User: The target is the primase alpha helix C-terminal domain protein.

Target sequence: MTMKFLDYLLHGLGEEGGRNVSLTKFVGLLLNKWVDCDIETAYELSQIANNVTPTPLPLEEFDKTFYSIVKAENRKRGIQNG

Starting nanobody, numbered sequentially along the chain: QVQLQESGGGLVQAGGSLRLSCAVSGITISDYFMYWYRQAPGKQRELVAIILDSGETNYADSAKGRFTISRDNTKNTVYLQMDNLKPEDTAVYYCNADNGFDDYWGQGTQVTVSS

Computed backbone of the complex, before any changes:
């Protein structure tokens, strides 16, 4: 298990101005073919990271970023959802 | 052996542009998330731009609209186009490759923006 996931869960997405890009990194790593976290679990873990962030991303922005990455991963894999 | 080698830094006046390059050997960049980080003197290293293995990109708020991360998989090279540079962009810029298990860093390239 990589310590970078634990760091997000304990400390969140970082400071204002970097939260969205940090979320992109976190979600991308969770959905990576080597970690291959299921989408529901990735969403919950990402919400935990967002909630421990001193100023969390608004839900609308969070969801837009999260599902954009899901869509990109689905395109990359193509067939894995069959 | 994996190497990430940044280039293209230097001194530029405010409002100017620079293009950073990160030439990569030993790994295939399309298998990795590629990042640009920067670190100004006395400050923590911050994530500036990401390009996922899918090709999707994202940016810190301070870089949005001014910086563009891109890659050329045939040259195994990642770029950061930096436009409308400001003195607060002065930092050492680092290229990073990460797939959740492997974590590779370049040595950095200095960018200095004068007024």
């Amino acid at each position: 298990m990589t310590m970078k996931f634990l760091d997000y869960l304990l400390h969140g997405l970082g400071e204002e101005g970097g939260r969205n890009v940090s979320l992109t990194k976190f979600v991308g790593l969770l959905l990576n073919k080597w970690v291959d976290c299921d989408i529901e679990t990735a969403y919950e873990l990402s919400q935990i990271a967002n909630n421990v962030t001193p100023t969390p991303l608004p839900l609308e922005e969070f969801d837009k970023t999260f599902y954009s990455i899901v869509k990109a991963e689905n395109r990359k894999r193509g067939i894995q959802n069959g | 052996q994996v190497q990430l080698q940044e280039s293209g830094g230097g001194l530029v006046q405010a409002g100017g542009s620079l293009r950073l390059s990160c030439a990569v050997s030993g790994i295939t960049i399309s298998d990795y998330f590629m990042y640009w980080y920067r670190q100004a003197p006395g400050k923590q290293r911050e994530l500036v731009a990401i390009i996922l293995d899918s090709g999707e990109t994202n940016y810190a708020d301070s870089a949005k609209g001014r910086f563009t991360i891109s890659r050329d998989n045939t040259k195994n090279t990642v770029y950061l186009q930096m436009d409308n540079l400001k003195p607060e962009d002065t930092a050492v810029y680092y290229c990073n490759a990460d797939n959740g298990f492997d974590d590779y860093w370049g040595q950095g390239t200095q960018v200095t923006v004068s007024s």

All structures and binding effects discussed here are computed, and none is measured.

What does p.Ser54Arg do in the nanobody's CDR2?

Reply: Ser54 rests against the target's Ala72. With arginine there, predicted binding is unchanged, so the starting design remains the reference. Arg54 hydrogen-bonds to the backbone of Ala72 but also lies against the target's Arg75, which shares its charge. The binder's Phe33 gains a contact while Leu52 and Asp53 lose some, so gains and costs may cancel.

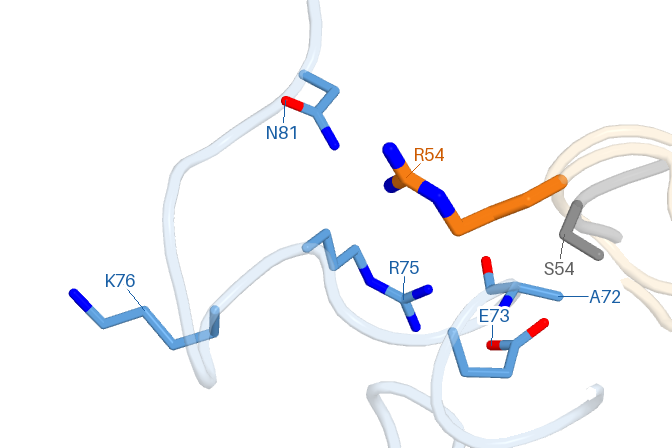
The p.Ser54Arg change near target Ala72 and Arg75, with the old side chain in gray, the new one in orange and target residues in blue. Dashes in these pictures mark polar contacts in a single prediction; the discussion ignores those that don't recur across predictions.

User: How about p.Ser54Thr, a smaller step at that position?

Reply: This adds a methyl group to the serine touching Ala72, and predicted binding stays about the same. Thr54 reaches the target's Lys76 as well as Ala72, but the extra contact seems to be worth little. The reference keeps serine.

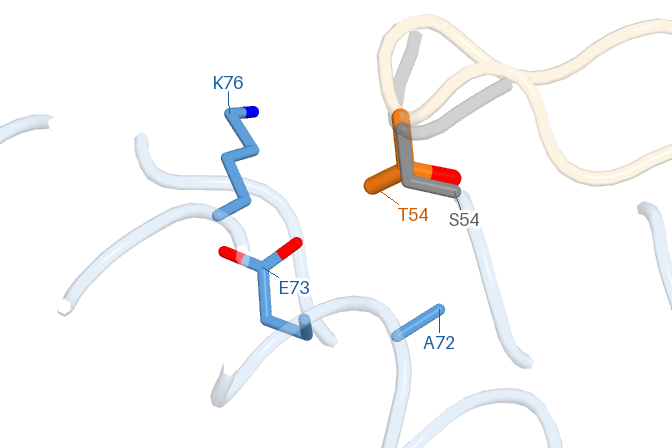
The p.Ser54Thr change beside target Ala72, Glu73 and Lys76.

User: What happens with p.Tyr59Phe, also in CDR2?

Reply: Tyr59 only grazes the target's Val21. Removing its hydroxyl leaves predicted binding unchanged, and the reference stands. Phenylalanine grazes Val21 just as lightly, which suggests the hydroxyl contributes little to the interface.

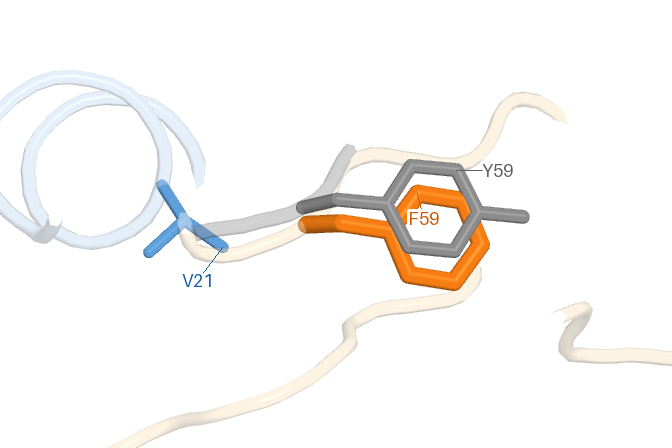
The p.Tyr59Phe change with target Val21.

User: In CDR3, what is the effect of p.Asp98Ala?

Reply: Asp98 forms a salt bridge with Lys4, in a helix near the target's N-terminus. Predicted binding is reduced, and tyrosine-free guesswork about new contacts is unwarranted because the complex is no longer modelled reliably. Alanine cannot pair with a lysine's charge, so losing the bridge is the likely cause. Asp98 stays.

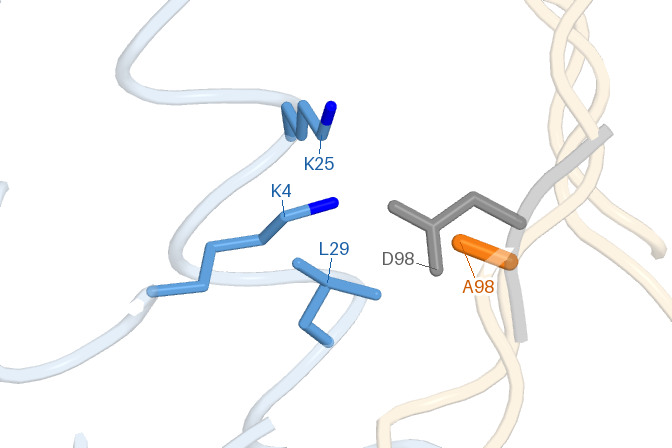
The p.Asp98Ala change with target Lys4, Lys25 and Leu29.

User: Back in CDR2, what about p.Ser54Ala?

Reply: This takes the hydroxyl off the residue next to Ala72. Predicted binding is again unchanged. Ala54 touches the target's Ala72 and Lys76, much as threonine does, so a hydroxyl appears dispensable here. The starting design is still the reference.

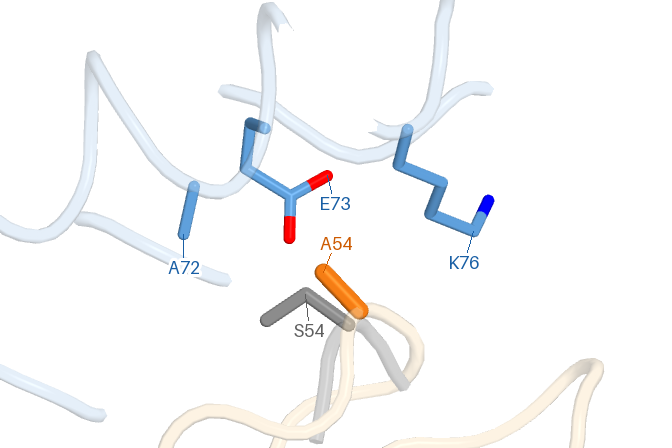
The p.Ser54Ala change near target Ala72, Glu73 and Lys76.

User: How does p.Asn58Leu fare?

Reply: Asn58, in CDR2, hydrogen-bonds to the target's Asn20 and Thr24 and sits against Val21 and Thr24. With leucine, predicted binding is greatly reduced, and the change is dropped. No dependable arrangement of the complex emerges. Leucine is similar in size but cannot make those side-chain hydrogen bonds, so this spot probably needs the polar amide.

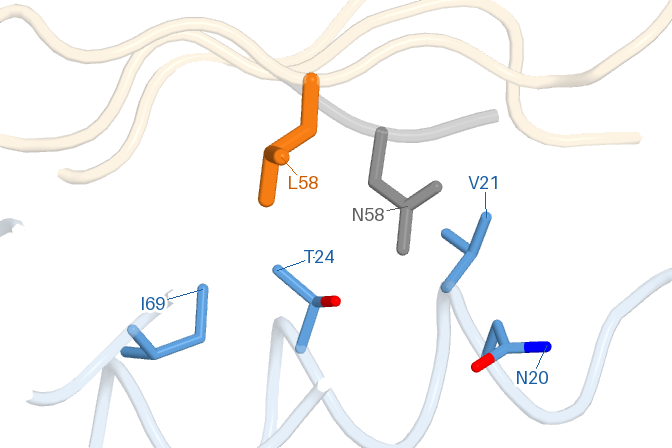
The p.Asn58Leu change with target Asn20, Val21 and Thr24.

User: What does p.Phe101Val do in CDR3?

Reply: Phe101 leans on Trp34, in a target loop. The swap leaves predicted binding essentially unchanged, so the reference holds. Valine still touches Trp34, while the binder's Asp98 gains contact with Leu29 and Asn99 loses its backbone hydrogen bond to Asn32. An aromatic ring does not seem necessary at this position.

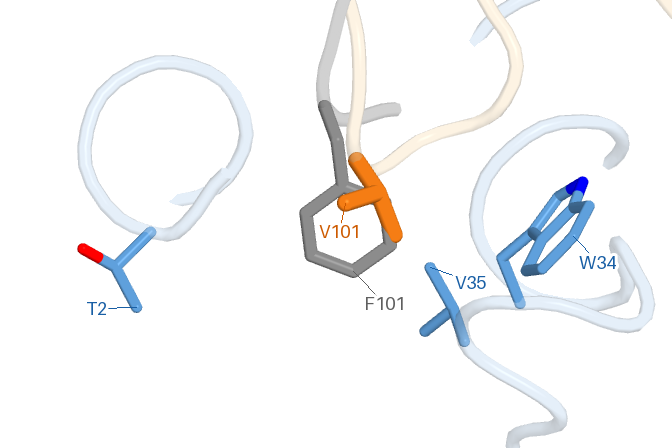
The p.Phe101Val change beside target Trp34.

User: And p.Leu52Arg?

Reply: Leu52, in CDR2, lies against the target's Thr24. Predicted binding is reduced with arginine, so leucine stays. The modelled placement is too uncertain to describe new contacts, but a long, charged side chain may be hard to accommodate where a compact hydrophobic one sits.

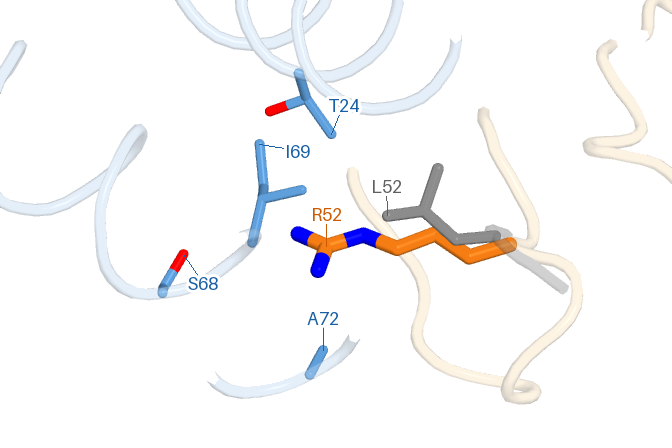
The p.Leu52Arg change with target Thr24, Ser68, Ile69 and Ala72.

User: What comes of p.Glu56Tyr in the same loop?

Reply: Glu56 hydrogen-bonds to the target's Ser68 and touches Ala72. Here predicted binding is greatly improved, and this design becomes the reference. Tyr56 gives up the hydrogen bond but spreads across Thr24, Ser68, Ile69 and Ala72, and the binder's Leu52 now reaches Gly28 too. These helical target residues form an uncharged patch, which a broad ring probably covers better than a carboxylate can.

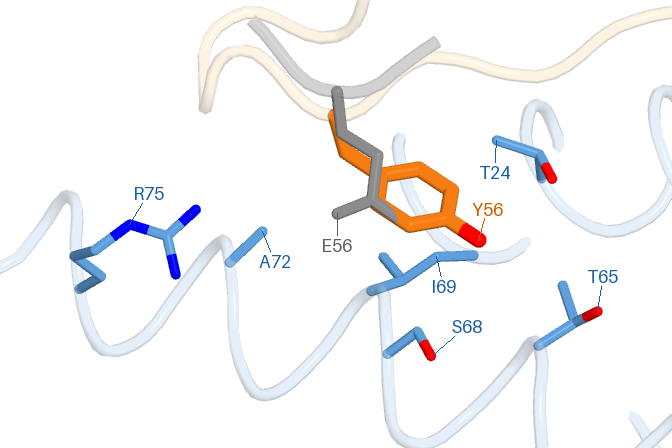
The p.Glu56Tyr change among target Thr24, Ser68, Ile69 and Ala72.

User: With Tyr56 in place, what does p.Leu52Thr do?

Reply: Leu52 now contacts the target's Thr24 and Gly28. Threonine reduces predicted binding and is not kept. It loses that packing and merely brushes Glu73, and the binder's Phe33 comes away from Leu29. New contacts elsewhere, including a salt bridge from binder Asp31 to target Lys33, do not compensate. Together with the arginine result, this suggests a need for leucine's hydrophobic bulk.

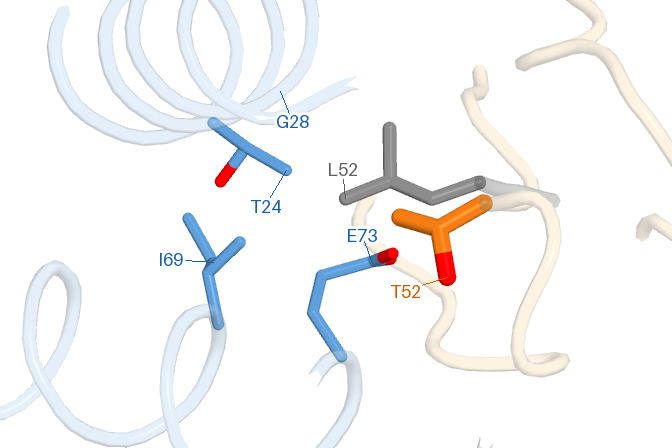
The p.Leu52Thr change with target Thr24, Gly28 and Glu73.

User: What about p.Ile50His?

Reply: Ile50, in CDR2, nestles against Val21, Thr24 and Lys25 on a target helix. Predicted binding is sharply reduced, with no trustworthy model of the complex, so the reference keeps isoleucine. A flat, polar ring is probably a poor substitute for a branched hydrocarbon on this surface.

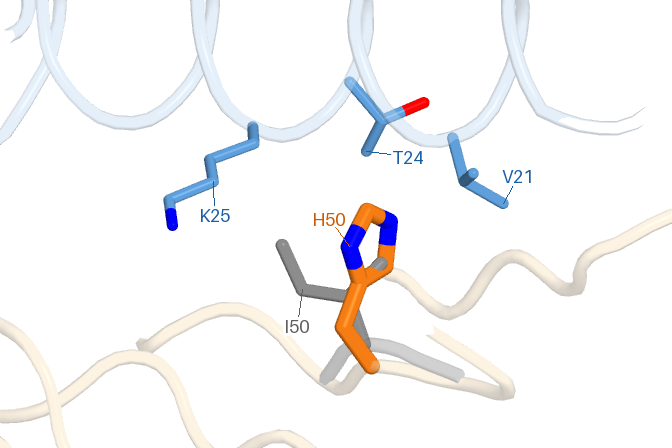
The p.Ile50His change with target Val21, Thr24 and Lys25.

User: Turning to CDR1, how does p.Phe33Tyr do?

Reply: In the reference, Phe33 touches the target's Gly28, Leu29 and Asn32. Adding the hydroxyl reduces predicted binding, and the change is set aside. Tyr33 keeps those contacts and even hydrogen-bonds to Glu73 and the backbone of Gly28. The binder's Leu52 loses Thr24, possibly because the longer side chain shifts the fit, but other contacts are gained, and the contacts alone do not explain the result.

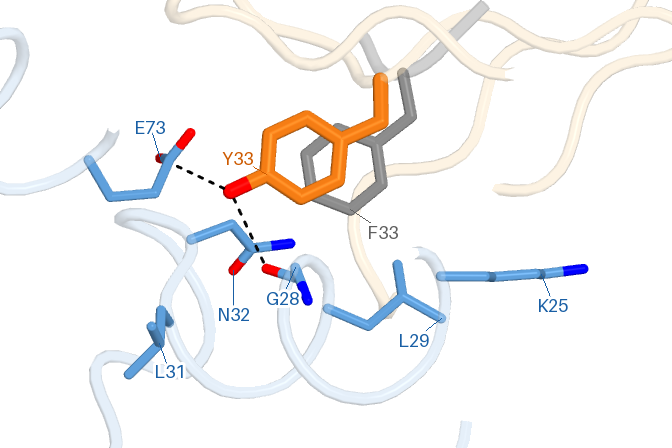
The p.Phe33Tyr change near target Gly28, Leu29, Asn32 and Glu73.

User: What happens with p.Tyr56Phe?

Reply: Tyr56 covers the target's Thr24, Ser68, Ile69 and Ala72. Without its hydroxyl, predicted binding is unchanged. Phe56 covers the same residues, which points to the ring as the source of the benefit. Tyrosine remains in the reference.

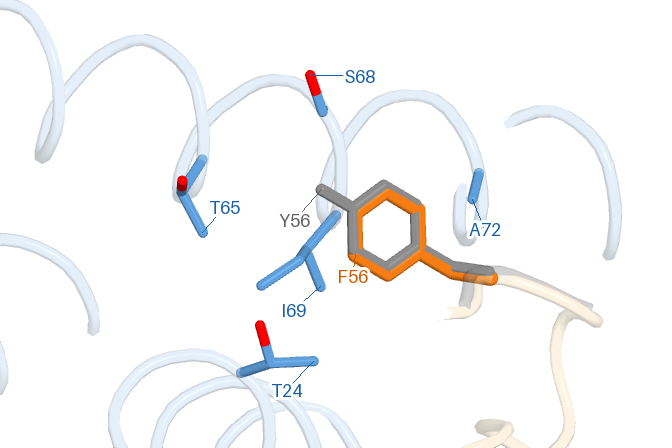
The p.Tyr56Phe change among target Thr24, Ser68, Ile69 and Ala72.

User: And p.Ile50Met, which keeps that position hydrophobic?

Reply: It replaces the isoleucine lying on Val21, Thr24 and Lys25, and predicted binding is greatly reduced. Met50 retains Thr24 and Lys25 but loses Val21, and the binder's framework residue Asp61 loses its backbone hydrogen bond and packing with the target's Gly17. Since histidine also does poorly, isoleucine's branched shape seems to matter beyond hydrophobicity alone. Ile50 stays.

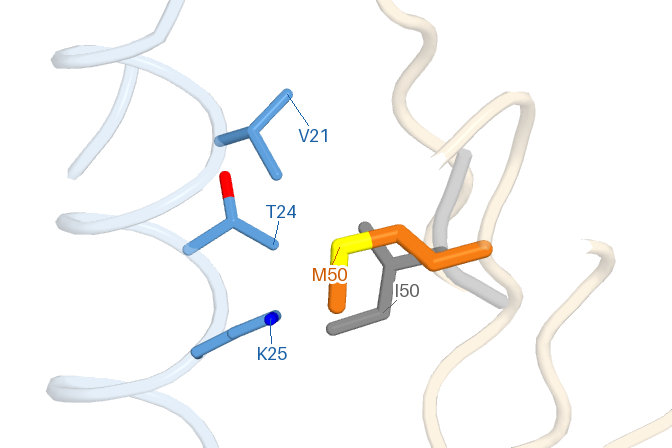
The p.Ile50Met change beside target Val21, Thr24 and Lys25.

User: What does p.Tyr56Arg do?

Reply: This removes the ring spanning Thr24, Ser68, Ile69 and Ala72. The design shows strongly reduced predicted binding and is not carried forward. Arg56 hydrogen-bonds to Ser68 and still touches Ile69 and Ala72, but misses Thr24. Glutamate has a similar pattern, so the patch appears to prefer an aromatic ring to either charge.

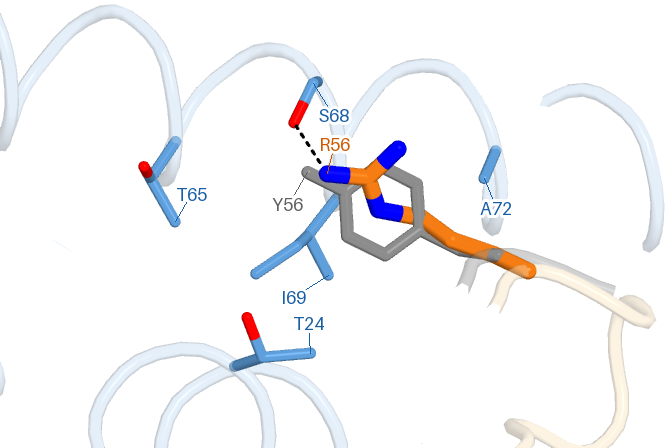
The p.Tyr56Arg change with target Thr24, Ser68, Ile69 and Ala72.

User: In CDR3, how does p.Phe101Pro fare?

Reply: Phe101 rests on the target's Trp34. Proline improves predicted binding, making this design the new reference. Pro101 keeps Trp34 and adds Met1, while the binder's neighboring Gly100 gains a backbone hydrogen bond to Lys4. Valine brings no such gain, so proline's restriction of the backbone may be setting the loop in a useful shape.

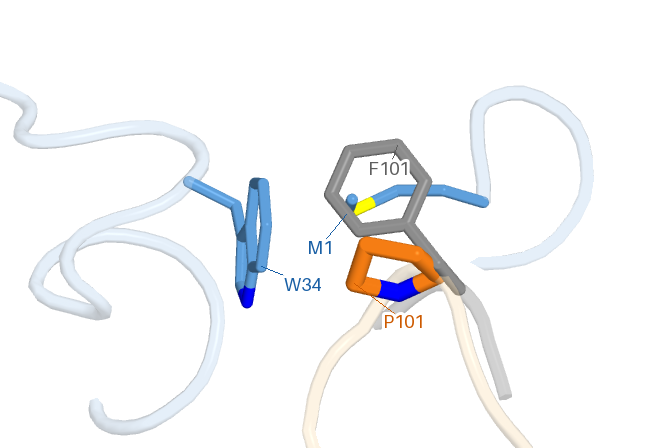
The p.Phe101Pro change with target Met1 and Trp34.

User: What about p.Phe33His on that background?

Reply: Phe33 sits against the target's Gly28, Leu29 and Asn32. Predicted binding is improved, and His33 joins Tyr56 and Pro101 in the reference. Histidine lets go of Asn32, keeps Gly28 and Leu29, and hydrogen-bonds to the Gly28 backbone, while the binder's Leu52 gains Ile69. Tyrosine also bonds to Gly28, so that bond alone is not the explanation. The smaller ring may supply it without disturbing nearby packing.

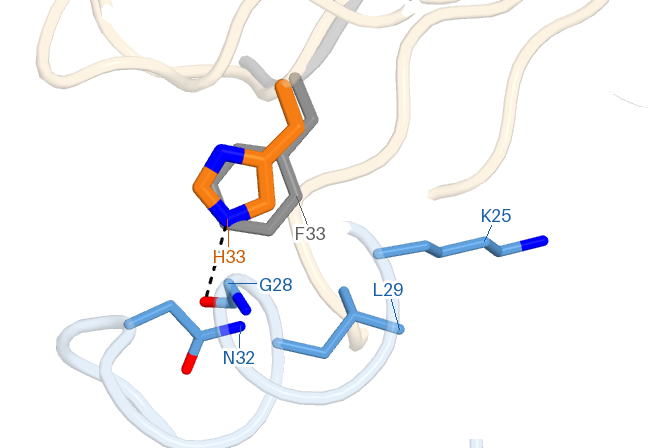
The p.Phe33His change near target Gly28, Leu29 and Asn32.

User: What is the effect of p.Asp103Tyr?

Reply: Asp103, in CDR3, makes only glancing contact with the target's Lys4. There is no appreciable change in predicted binding, and the reference stands. Tyr103 hardly reaches Lys4 either, so this position is probably too peripheral for charge or size to count for much.

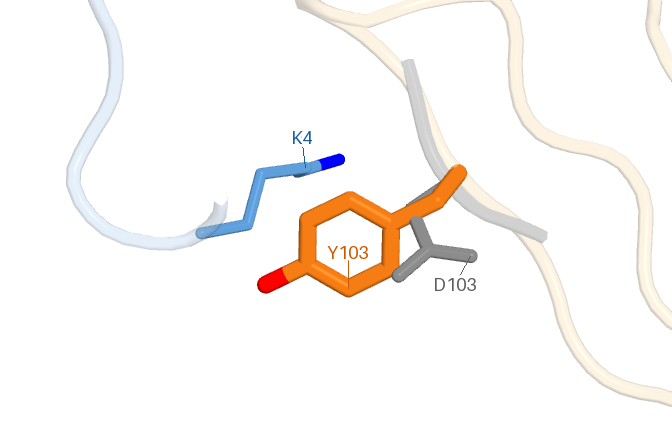
The p.Asp103Tyr change with target Lys4.

User: And p.Ser54Asp?

Reply: In the reference, Ser54 touches the target's Ala72 and Lys76. With aspartate, predicted binding is reduced, so serine stays. Asp54 keeps those contacts and hydrogen-bonds to the backbone of Glu73, but brings its negative charge close to that glutamate, and the binder's Leu52 loses Ile69. Repulsion is a plausible cause, since arginine, threonine and alanine are tolerated, though those are judged against the starting design.

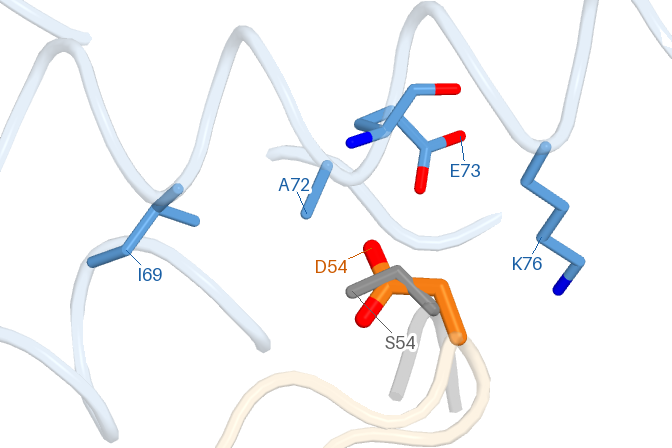
The p.Ser54Asp change near target Ala72, Glu73 and Lys76.

User: Which design is best overall, and what does this target want from a binder?

Reply: The best design combines p.Glu56Tyr, p.Phe101Pro and p.Phe33His. Its predicted binding is greatly improved over the start, and its interface is modelled with confidence.

Final sequence: QVQLQESGGGLVQAGGSLRLSCAVSGITISDYHMYWYRQAPGKQRELVAIILDSGYTNYADSAKGRFTISRDNTKNTVYLQMDNLKPEDTAVYYCNADNGPDDYWGQGTQVTVSS

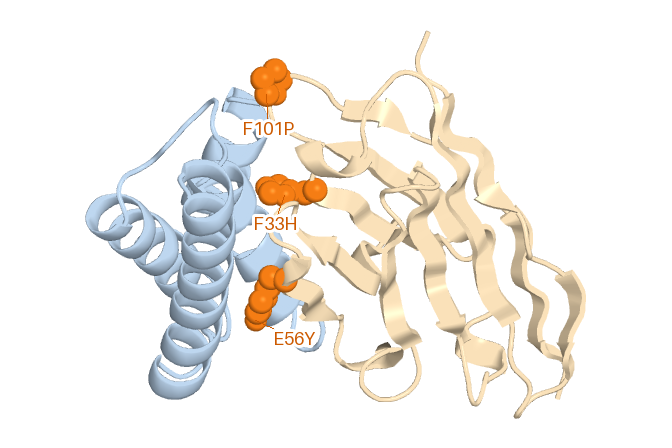
The whole final complex, with the target in pale blue, the binder in pale orange and the side chains that differ from the start as orange spheres.

The predictions favor a close fit between CDR2 and the target's helices. That means branched Ile50 against Val21, Thr24 and Lys25, hydrophobic Leu52 against Thr24, Gly28 and Ile69, and polar Asn58 bonding to Asn20 and Thr24. An aromatic ring at binder position 56, tyrosine or phenylalanine, gives the largest predicted gain by covering Thr24, Ser68, Ile69 and Ala72.

In the other loops, they favor compact His33 by the target's Gly28, acidic Asp98 paired with Lys4, and Pro101 against Met1 and Trp34. Binder positions 59 and 103 tolerate the changes tried, as does 54 apart from aspartate.

They argue against a charged side chain at 56, histidine or methionine at 50, arginine or threonine at 52, and tyrosine at 33, and against removing the amide at 58 or the acid at 98. On this target, an extra hydrogen bond often brings no predicted gain, whereas a side chain shaped to fit its patch can.